# Mutating an antibody Fv against an AsnC/Lrp ligand-binding domain protein

The starting design was an antibody Fv modelled against the transcription regulator AsnC/Lrp ligand binding domain-containing protein from Candidatus Bathyarchaeota.

Target: MITAFILLTVKAGTDQKTIEKLRKYGEVKNVYEIYGAYDILARIEADSEEKIRKIQLDLEKDENVWSAQIVRVMSVWKKS

Starting design: VH: QVQLQQSGAELVRPGTSVKISCKASGYTLTNPQIGWVKQRPGHGLEWIGDINPGKGRTNYNEKFKGKATLTADTSSSTAYMQLSSLTSEDSAVYFCATVNRAFHYWGQGTTLTVSS VL: DIQMTQSSSSFSVSLGDRTTITCKASEDLRKGPAWFQQKPGNAPRLLISGLGSLQTGVPSRFSGSGSGKDYTLSITSLQTEDVATYYCQQSSSEEYTFGGGTKLEIK

Folding the sequences together gives this model.
């Protein structure tokens, strides 16, 4: 399993529509509404990079999605 | 830093069109949308619309549909707003700004005077 | 569309005082409004991009608060450079709207 994040910017007023779309992907495990330069952060777990890229491309076709940027995890520190 | 430089003041006659430019320079953390805002004395600030230059996607205030047309040239990092069928009600200061929900970096403004 | 109402168009305040500017939305906002400062002859300047998110270079005496339909911009110790018109702006609907503005003057 590969862990990645998607940072999205969306057309104003369409945040909830985009979240509903994100929830339909089995690979999307968490969706956060955020402040700052981006509107939505999604955590993705997929069995290949190809699946992650297919999700990104599908999101970018949506008229309400202005950008969808993949963030790959290099390492993780977990508090035990 | 992001800088937006607008074209100069315009004095035009009613019924004509005008095209205002907004040249961007500097670094941004996101794919910027360029928005346009109208300001008249006593009328505050009105959002006209915005454009994502990379995708060419536009979003308009319903009030300005048919009045304003937004375009962009990504090779020159320049956004444009064309205002058509000008009337005295179009006399205002027009700003461009980078927009991601809020209007972050603003151009200096372009004064448009429509006089008969 | 969501209407943004700033009920006071202007008022005079004393240096050093705490001042609040109010903005009322016609509908509940999911994200808090942005706040702008504009001085005559200049473009607006973004102060707060959302609830409590001060922009770089904005003095800490500025703060935003509120929820639902009711929002405030606070200035805890008014300075001479704070003389300006202040606007709120919502981004919770597909069409951005601004409040009518509130002008601060010093007594």
């Amino acid at each position: 399993m590969i862990t990645a994040f998607i940072l999205l910017t969306v057309k104003a007023g369409t945040d909830q529509k985009t979240i509903e779309k994100l929830r339909k992907y089995g690979e999307v495990k968490n969706v956060y509404e955020i402040y700052g330069a981006y509107d939505i952060l999604a955590r993705i777990e997929a069995d290949s990079e190809e699946k992650i890229r297919k999700i990104q491309l599908d999101l970018e076709k949506d008229e309400n999605v202005w950008s969808a940027q993949i963030v790959r995890v290099m390492s993780v520190w977990k508090k035990s | 830093q992001v800088q937006l430089q607008q074209s100069g003041a315009e004095l035009v006659r009613p019924g004509t069109s005008v095209k205002i430019s907004c040249k961007a320079s500097g670094y941004t953390l996101t794919n910027p949308q360029i928005g346009w805002v109208k300001q008249r004395p006593g009328h505050g600030l009105e959002w006209i619309g915005d454009i994502n230059p990379g995708k060419g996607r536009t979003n308009y205030n319903e009030k300005f549909k048919g009045k304003a047309t937004l375009t962009a040239d990504t090779s020159s990092s320049t956004a444009y707003m064309q205002l058509s069928s000008l009337t005295s009600e179009d006399s205002a200061v027009y700003f461009c700004a980078t927009v991601n929900r809020a209007f972050h970096y603003w151009g200096q403004g372009t004064t448009l005077t429509v006089s008969s | 569309d969501i209407q943004m109402t700033q009920s006071s168009s202007s008022f005079s305040v004393s240096l050093g005082d705490r001042t609040t500017i109010t903005c009322k939305a016609s509908e509940d906002l999911r994200k808090g409004p942005a706040w702008f400062q504009q001085k005559p002859g200049n473009a607006p300047r973004l102060l707060i991009s959302g609830l409590g998110s001060l922009q770089t270079g904005v003095p800490s005496r500025f703060s935003g608060s509120g929820s639902g339909k009711d929002y405030t911009l606070s200035i805890t110790s008014l300075q001479t450079e704070d003389v300006a018109t202040y606007y709120c702006q919502q981004s919770s609907s597909e069409e951005y709207t601004f409040g009518g503005g509130t002008k601060l003057e010093i007594k």

Binder residues are marked HC (heavy chain) or LC (light chain), and unmarked residues belong to the target. Numbering is sequential along each chain and follows no antibody scheme.

HC Q33 and HC K55 lay against W66, while HC R57 hydrogen-bonded to the backbone of E60, D62, E63 and V65. HC R101 and LC K31 formed salt bridges with D15 and D39, and LC K31 also rested on Y35. LC R30 paired with E33, and LC E94 with K11.

All structures, and all verdicts on whether binding rose, fell or held, were computed rather than measured. Each candidate was built on and compared with the baseline, the best design up to that point.

## Candidate 1

LC Y96->R was favored by the calculation and entered the baseline. Arginine rested on A12 just as tyrosine had. Elsewhere, HC D50 and HC N59 settled against W66 and HC R101 reached the I34 backbone, while HC K55 lost its backbone hydrogen bonds. The benefit may therefore have been indirect.

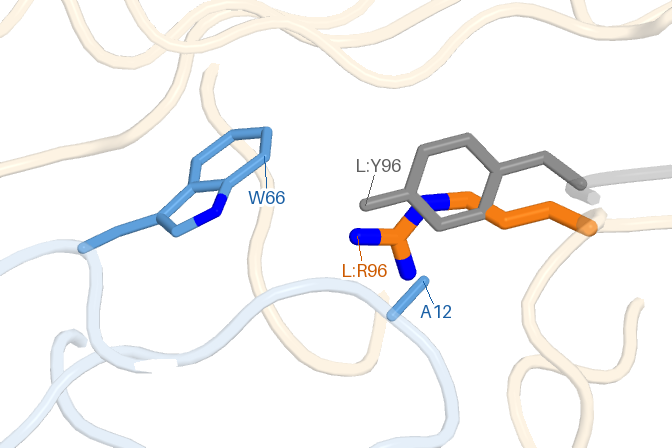
LC Y96->R with A12 and W66, showing the old side chain in gray, the new one in orange and target residues in blue. Each close-up shows one of several predicted models, with close polar atoms joined by dashes; the discussion ignores those that don't recur across predictions.

## Candidate 2

With HC K55->N, HC R57->K and HC V99->G, the modelled interface improved, and all three were kept. HC N55 exchanged packing on W66 for a hydrogen bond to its backbone, a natural role for a short amide. HC K57 retained the bonds to the E60, D62 and V65 backbone, and LC G50 gained one to Y35. HC position 99 had no stable contact before or after. No single mutation can be credited.

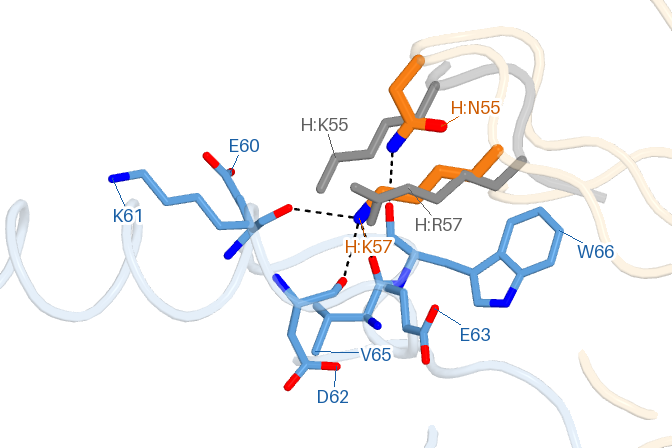
HC R57->K and HC K55->N with E60, K61, D62, E63, V65 and W66.

## Candidate 3

HC D50->P, HC N100->A and LC G50->P gave much lower predicted affinity and were discarded. Alanine could not reproduce the hydrogen bonds from HC N100 to D39 and the G36 and A37 backbone. LC P50, which has no backbone NH, lost the bond to Y35, although HC P50 stayed against W66. Salt bridges to D15 also disappeared, suggesting wider damage to the polar network.

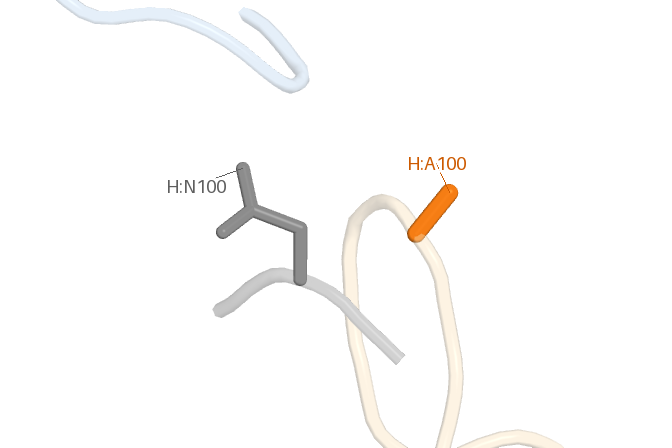
HC N100->A, with the old binder laid onto the new pose and no target residue near enough to draw.

## Candidate 4

HC N52->F with LC K31->F was predicted to strengthen binding, and both joined the baseline. HC F52 gave up a hydrogen bond to the W66 backbone but lay across W66 and S67. LC F31 stayed on Y35 while shedding lysine's contacts with D15, E33 and I34. Meanwhile, HC R101 gained bonds to the I34 and D39 backbone. Nonpolar packing and a better-seated arginine may have outweighed the polar losses.

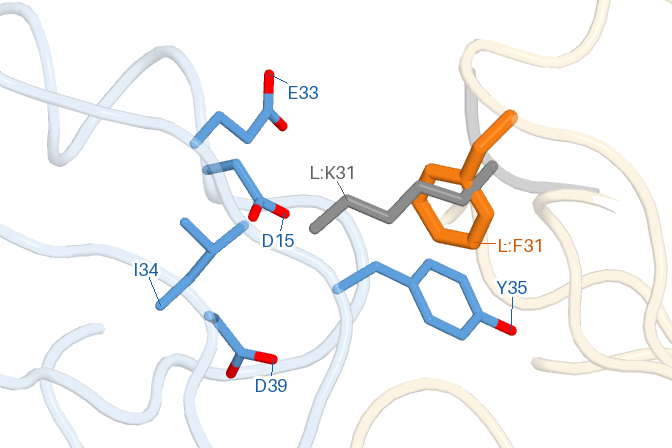
LC K31->F with D15, E33, I34, Y35 and D39.

## Candidate 5

The calculation disfavored HC F52->L with LC G50->N, so the baseline stood. Leucine still met W66 but no longer S67. LC N50 packed against Y35, the backbone hydrogen bond to that tyrosine passed to LC S49, and LC L51 lost contact. Either the smaller side chain at HC position 52 or the rearrangement around Y35 could be responsible.

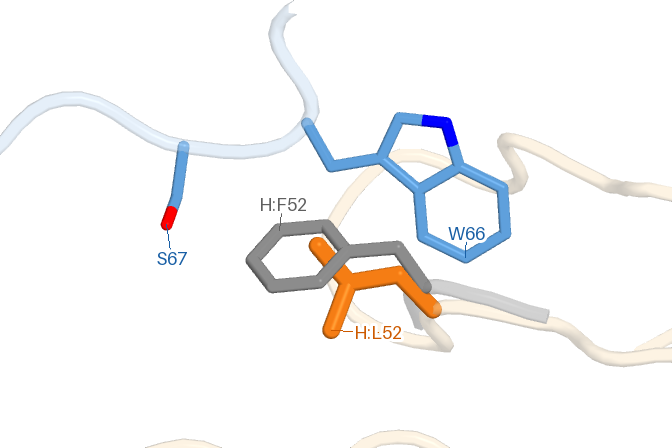
HC F52->L beside W66 and S67.

## Candidate 6

After HC R101->F and HC A102->Y, the modelled interface deteriorated sharply, and neither was kept. The arginine had bridged D15, E33 and D39 and bonded to the I34 and D39 backbone. Both new rings simply leaned on Y35, which lost its contacts with LC F31 and LC G50. Aromatic packing was apparently a poor substitute for positive charge at this acidic patch.

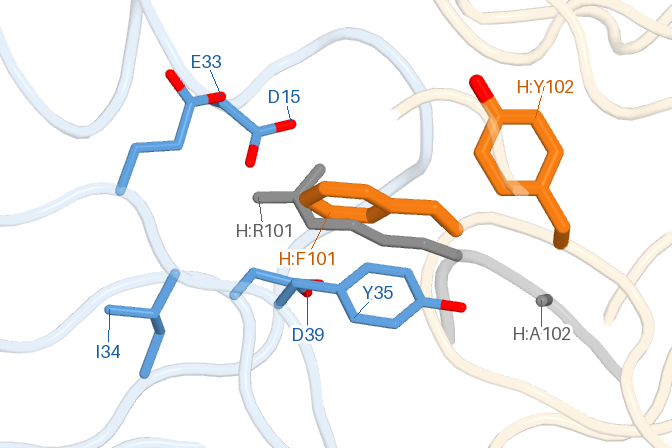
HC R101->F and HC A102->Y with D15, E33, I34, Y35 and D39.

## Candidate 7

HC R101->E alone was predicted to weaken binding greatly and was rejected. Glutamate touched Y35 and G36 and made a backbone hydrogen bond to Y35, but the salt bridges were gone. This candidate isolated the importance of HC R101, although a carboxylate among acidic residues probably added repulsion to the loss.

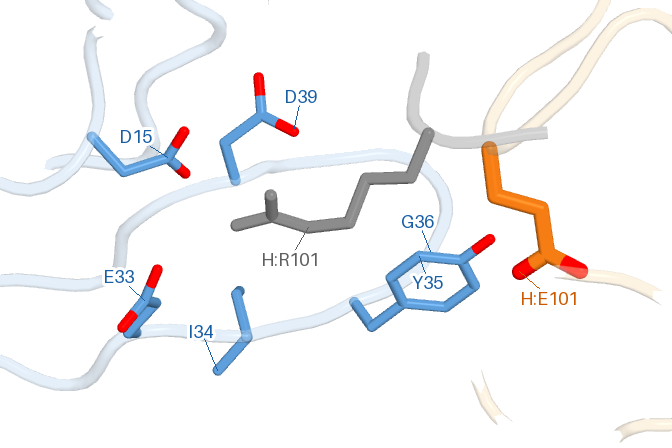
HC R101->E with D15, E33, I34, Y35, G36 and D39.

## Candidate 8

The candidate carrying HC R101->A, LC E94->Y and LC R96->L was expected to be a much weaker binder and was dropped. It could not be placed reliably on the target, so its contacts are unknown. Removing the charged partners of both the acidic patch and the K11/K17 pair is a plausible cause.

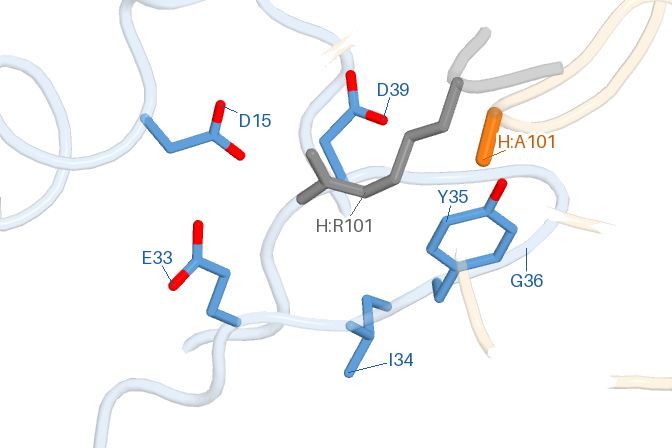
HC R101->A, with the variant laid onto the baseline's pose beside D15, E33, I34, Y35, G36 and D39.

## Candidate 9

HC F52->T and LC E94->Q left predicted affinity far lower, and the baseline was retained. Threonine kept W66 but lost S67. LC E94 had paired with K11 and K17 and rested on G13 and T14, whereas neutral glutamine only grazed K11, A12 and G13. HC R101 also lost its bonds to the target backbone. Lost charge pairing and reduced packing may both have contributed.

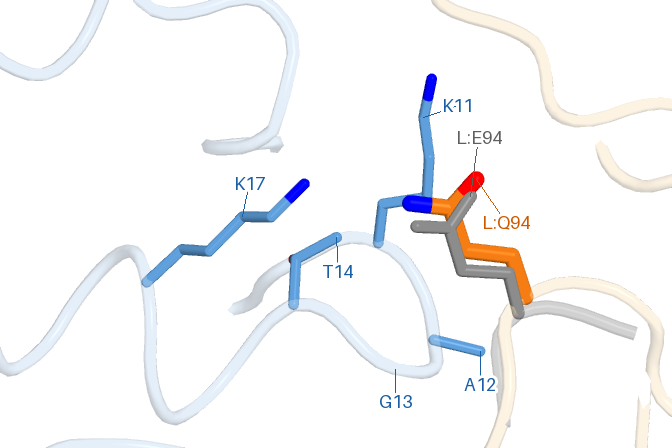
LC E94->Q with K11, A12, G13, T14 and K17.

## Candidate 10

With HC L29->F, HC Q33->P and LC S93->G, predicted affinity was essentially unchanged, and none was adopted. HC position 29 stayed out of the interface, and proline met W66 as glutamine had. LC G93 gained a main-chain hydrogen bond with the G13 backbone, perhaps offset by LC E94 losing its K11 salt bridge and T14 contact.

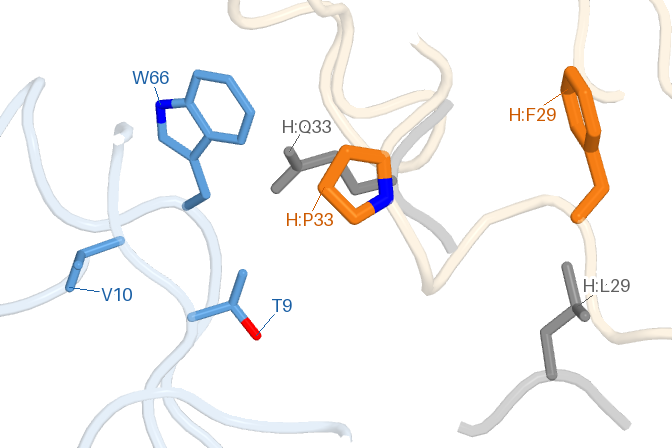
HC Q33->P and HC L29->F with T9, V10 and W66.

## Candidate 11

LC R30->F with LC L51->I was disfavored by the calculation and set aside. Phenylalanine lay against D15, Q16 and E33 but could not replace the salt bridge to E33, so this polar surface may prefer a charged partner. Isoleucine stayed on Y35, yet LC F31, LC S49 and LC G50 lost their contacts there, another possible cost.

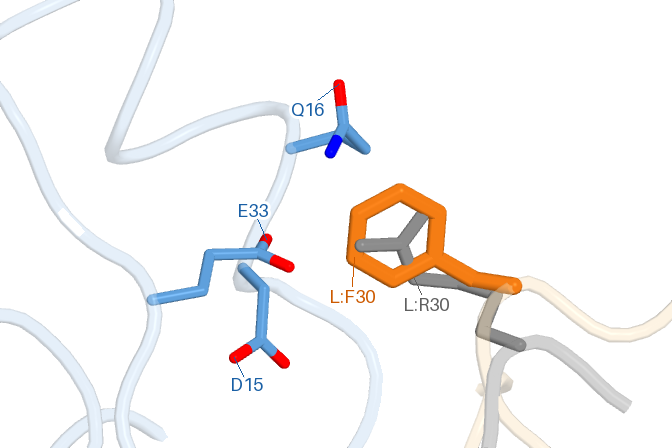
LC R30->F beside D15, Q16 and E33.

## Candidate 12

HC F52->I, LC S49->P and LC S91->H made the modelled interface deteriorate markedly and were not kept. Isoleucine reached W66 but not S67. LC P49, a framework position, and LC H91 hydrogen-bonded to Y35, while LC G50 lost its bond there and HC R101 lost its bond to the D39 backbone. The new contacts apparently did not make up for the disturbed ones.

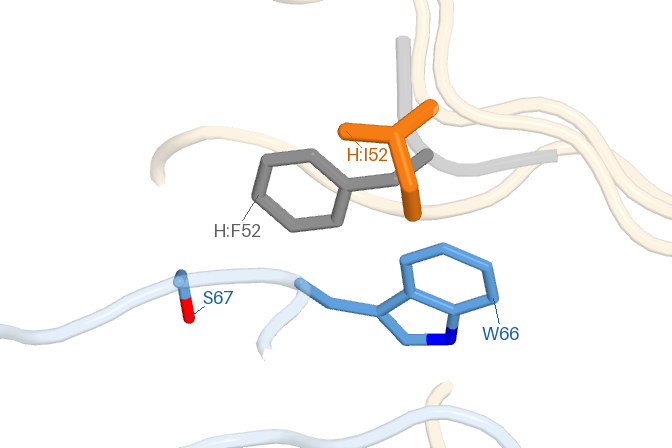
HC F52->I beside W66 and S67.

## Candidate 13

HC I51->V with HC N59->F was predicted to weaken binding substantially, leaving the baseline in place. HC I51 had only brushed W66, and valine made no lasting contact. HC F59 kept K11 but lost W66, and the salt bridge from LC E94 to K11 broke. The bulky ring may have displaced that lysine, though these modest changes do not fully explain so large a drop.

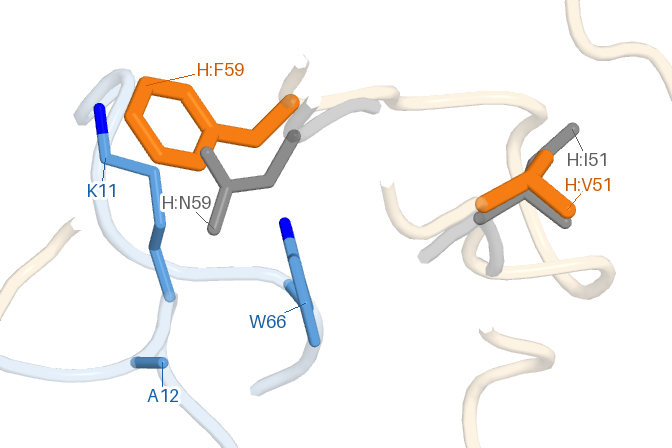
HC N59->F and HC I51->V with K11, A12 and W66.

## Candidate 14

LC F31->L was roughly neutral in the calculation, so phenylalanine stayed. Leucine rested on Y35 in its place, and LC E94 and LC R96 gained packing on K11 and A12, respectively. An aromatic ring seems unnecessary here.

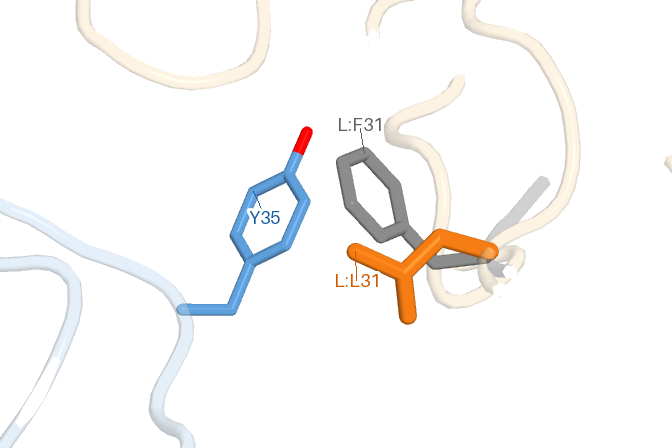
LC F31->L beside Y35.

## Candidate 15

Combining HC Q33->P, LC L51->A and LC S93->G lowered predicted affinity, and the candidate was discarded. Alanine no longer reached Y35. The other mutations behaved much as in candidate 10, with W66 packing kept, a G13 bond gained and the K11 salt bridge lost. Since that candidate was neutral, shortening LC L51 is the likeliest cause, and new HC hydrogen bonds to V10, K11 and W66 did not compensate.

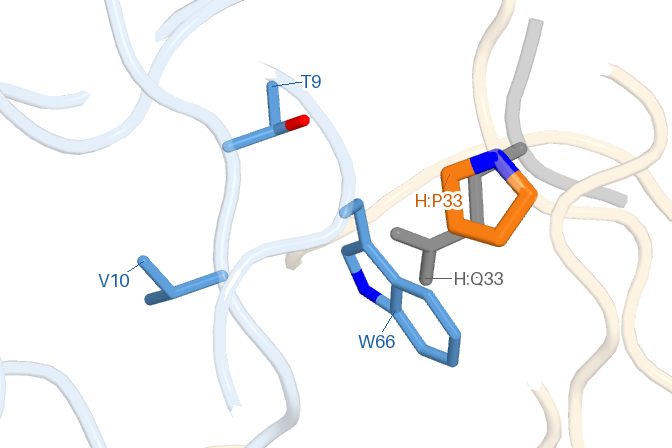
HC Q33->P with T9, V10 and W66.

## Candidate 16

HC N55->K, LC L51->A and LC S53->I produced what was expected to be a weaker binder, and were not carried forward. Lysine traded the W66 backbone bond for a salt bridge with E60. LC I53 reached Y35, but LC positions 49, 50 and 51 all let go of it. This again hints that LC L51 matters, although the lysine may share the blame.

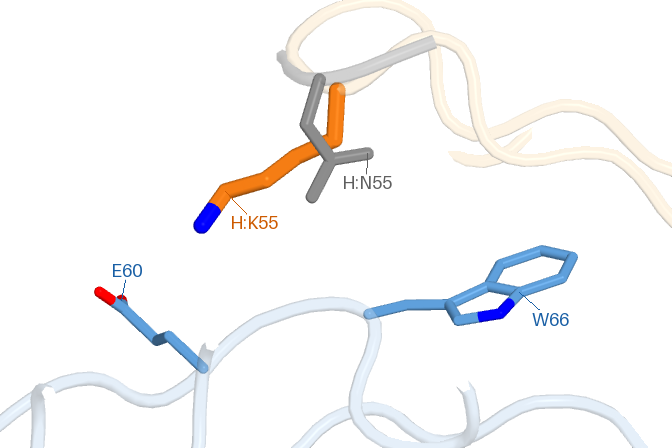
HC N55->K beside E60 and W66.

## Candidate 17

HC T30->S with LC F31->M left predicted affinity about level, and the baseline held. HC position 30 remained peripheral, skimming Y38 and Q69 instead of A37 and Y38. Methionine preserved the Y35 contact, consistent with LC position 31 accepting several hydrophobic shapes.

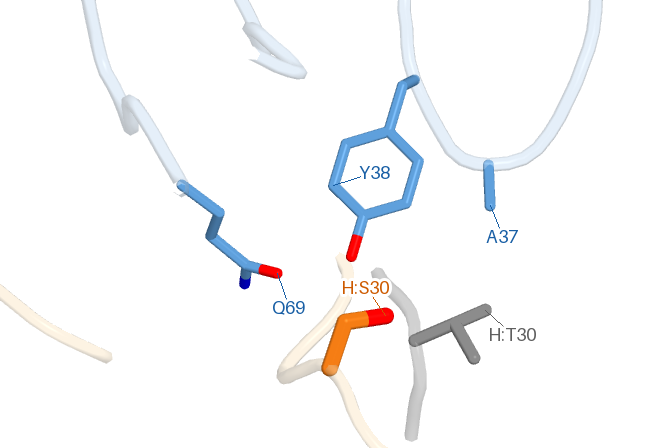
HC T30->S with A37, Y38 and Q69.

## The best design

Candidate 4 was the best overall, carrying HC N52->F, HC K55->N, HC R57->K, HC V99->G, LC K31->F and LC Y96->R. Its predicted affinity was far higher than the starting design's, and its interface was modelled with moderate confidence.

Final design: VH: QVQLQQSGAELVRPGTSVKISCKASGYTLTNPQIGWVKQRPGHGLEWIGDIFPGNGKTNYNEKFKGKATLTADTSSSTAYMQLSSLTSEDSAVYFCATGNRAFHYWGQGTTLTVSS VL: DIQMTQSSSSFSVSLGDRTTITCKASEDLRFGPAWFQQKPGNAPRLLISGLGSLQTGVPSRFSGSGSGKDYTLSITSLQTEDVATYYCQQSSSEERTFGGGTKLEIK

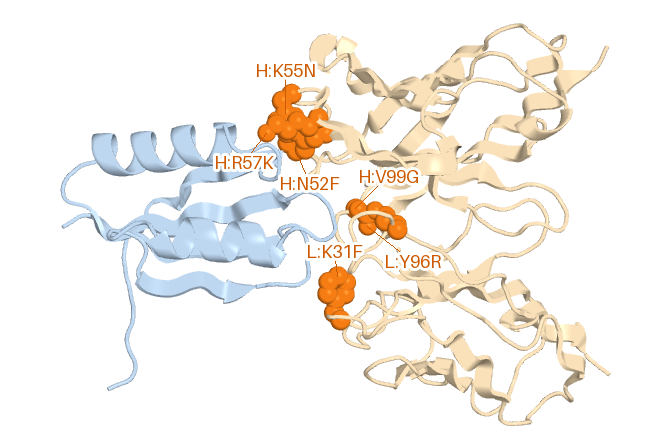
The whole final complex, with the target in pale blue, the binder in pale orange and side chains that differ from the start as orange spheres.

## What this target wants from a binder

The predictions most clearly favored arginine at HC 101, facing D15, E33 and D39. Other charge pairs, supported only by combined mutations, were LC R30 with E33 and LC E94 with K11 and K17.

Around W66, the favored arrangement had phenylalanine at HC 52 extending to S67, a compact asparagine at HC 59, and hydrogen-bond donors at HC 55 and HC 57 facing the target backbone. HC N100 supplied a small polar side chain for A37 and D39. Around Y35, the predictions favored glycine at LC 50, leucine at LC 51 and a hydrophobic residue at LC 31, where phenylalanine, leucine and methionine fared alike.

The calculations argue most firmly against replacing HC R101. With less certainty about individual causes, they also argue against neutralizing the other charge pairs, shrinking HC F52, HC N100 or LC L51, enlarging HC N59, or placing proline at LC 49 or LC 50.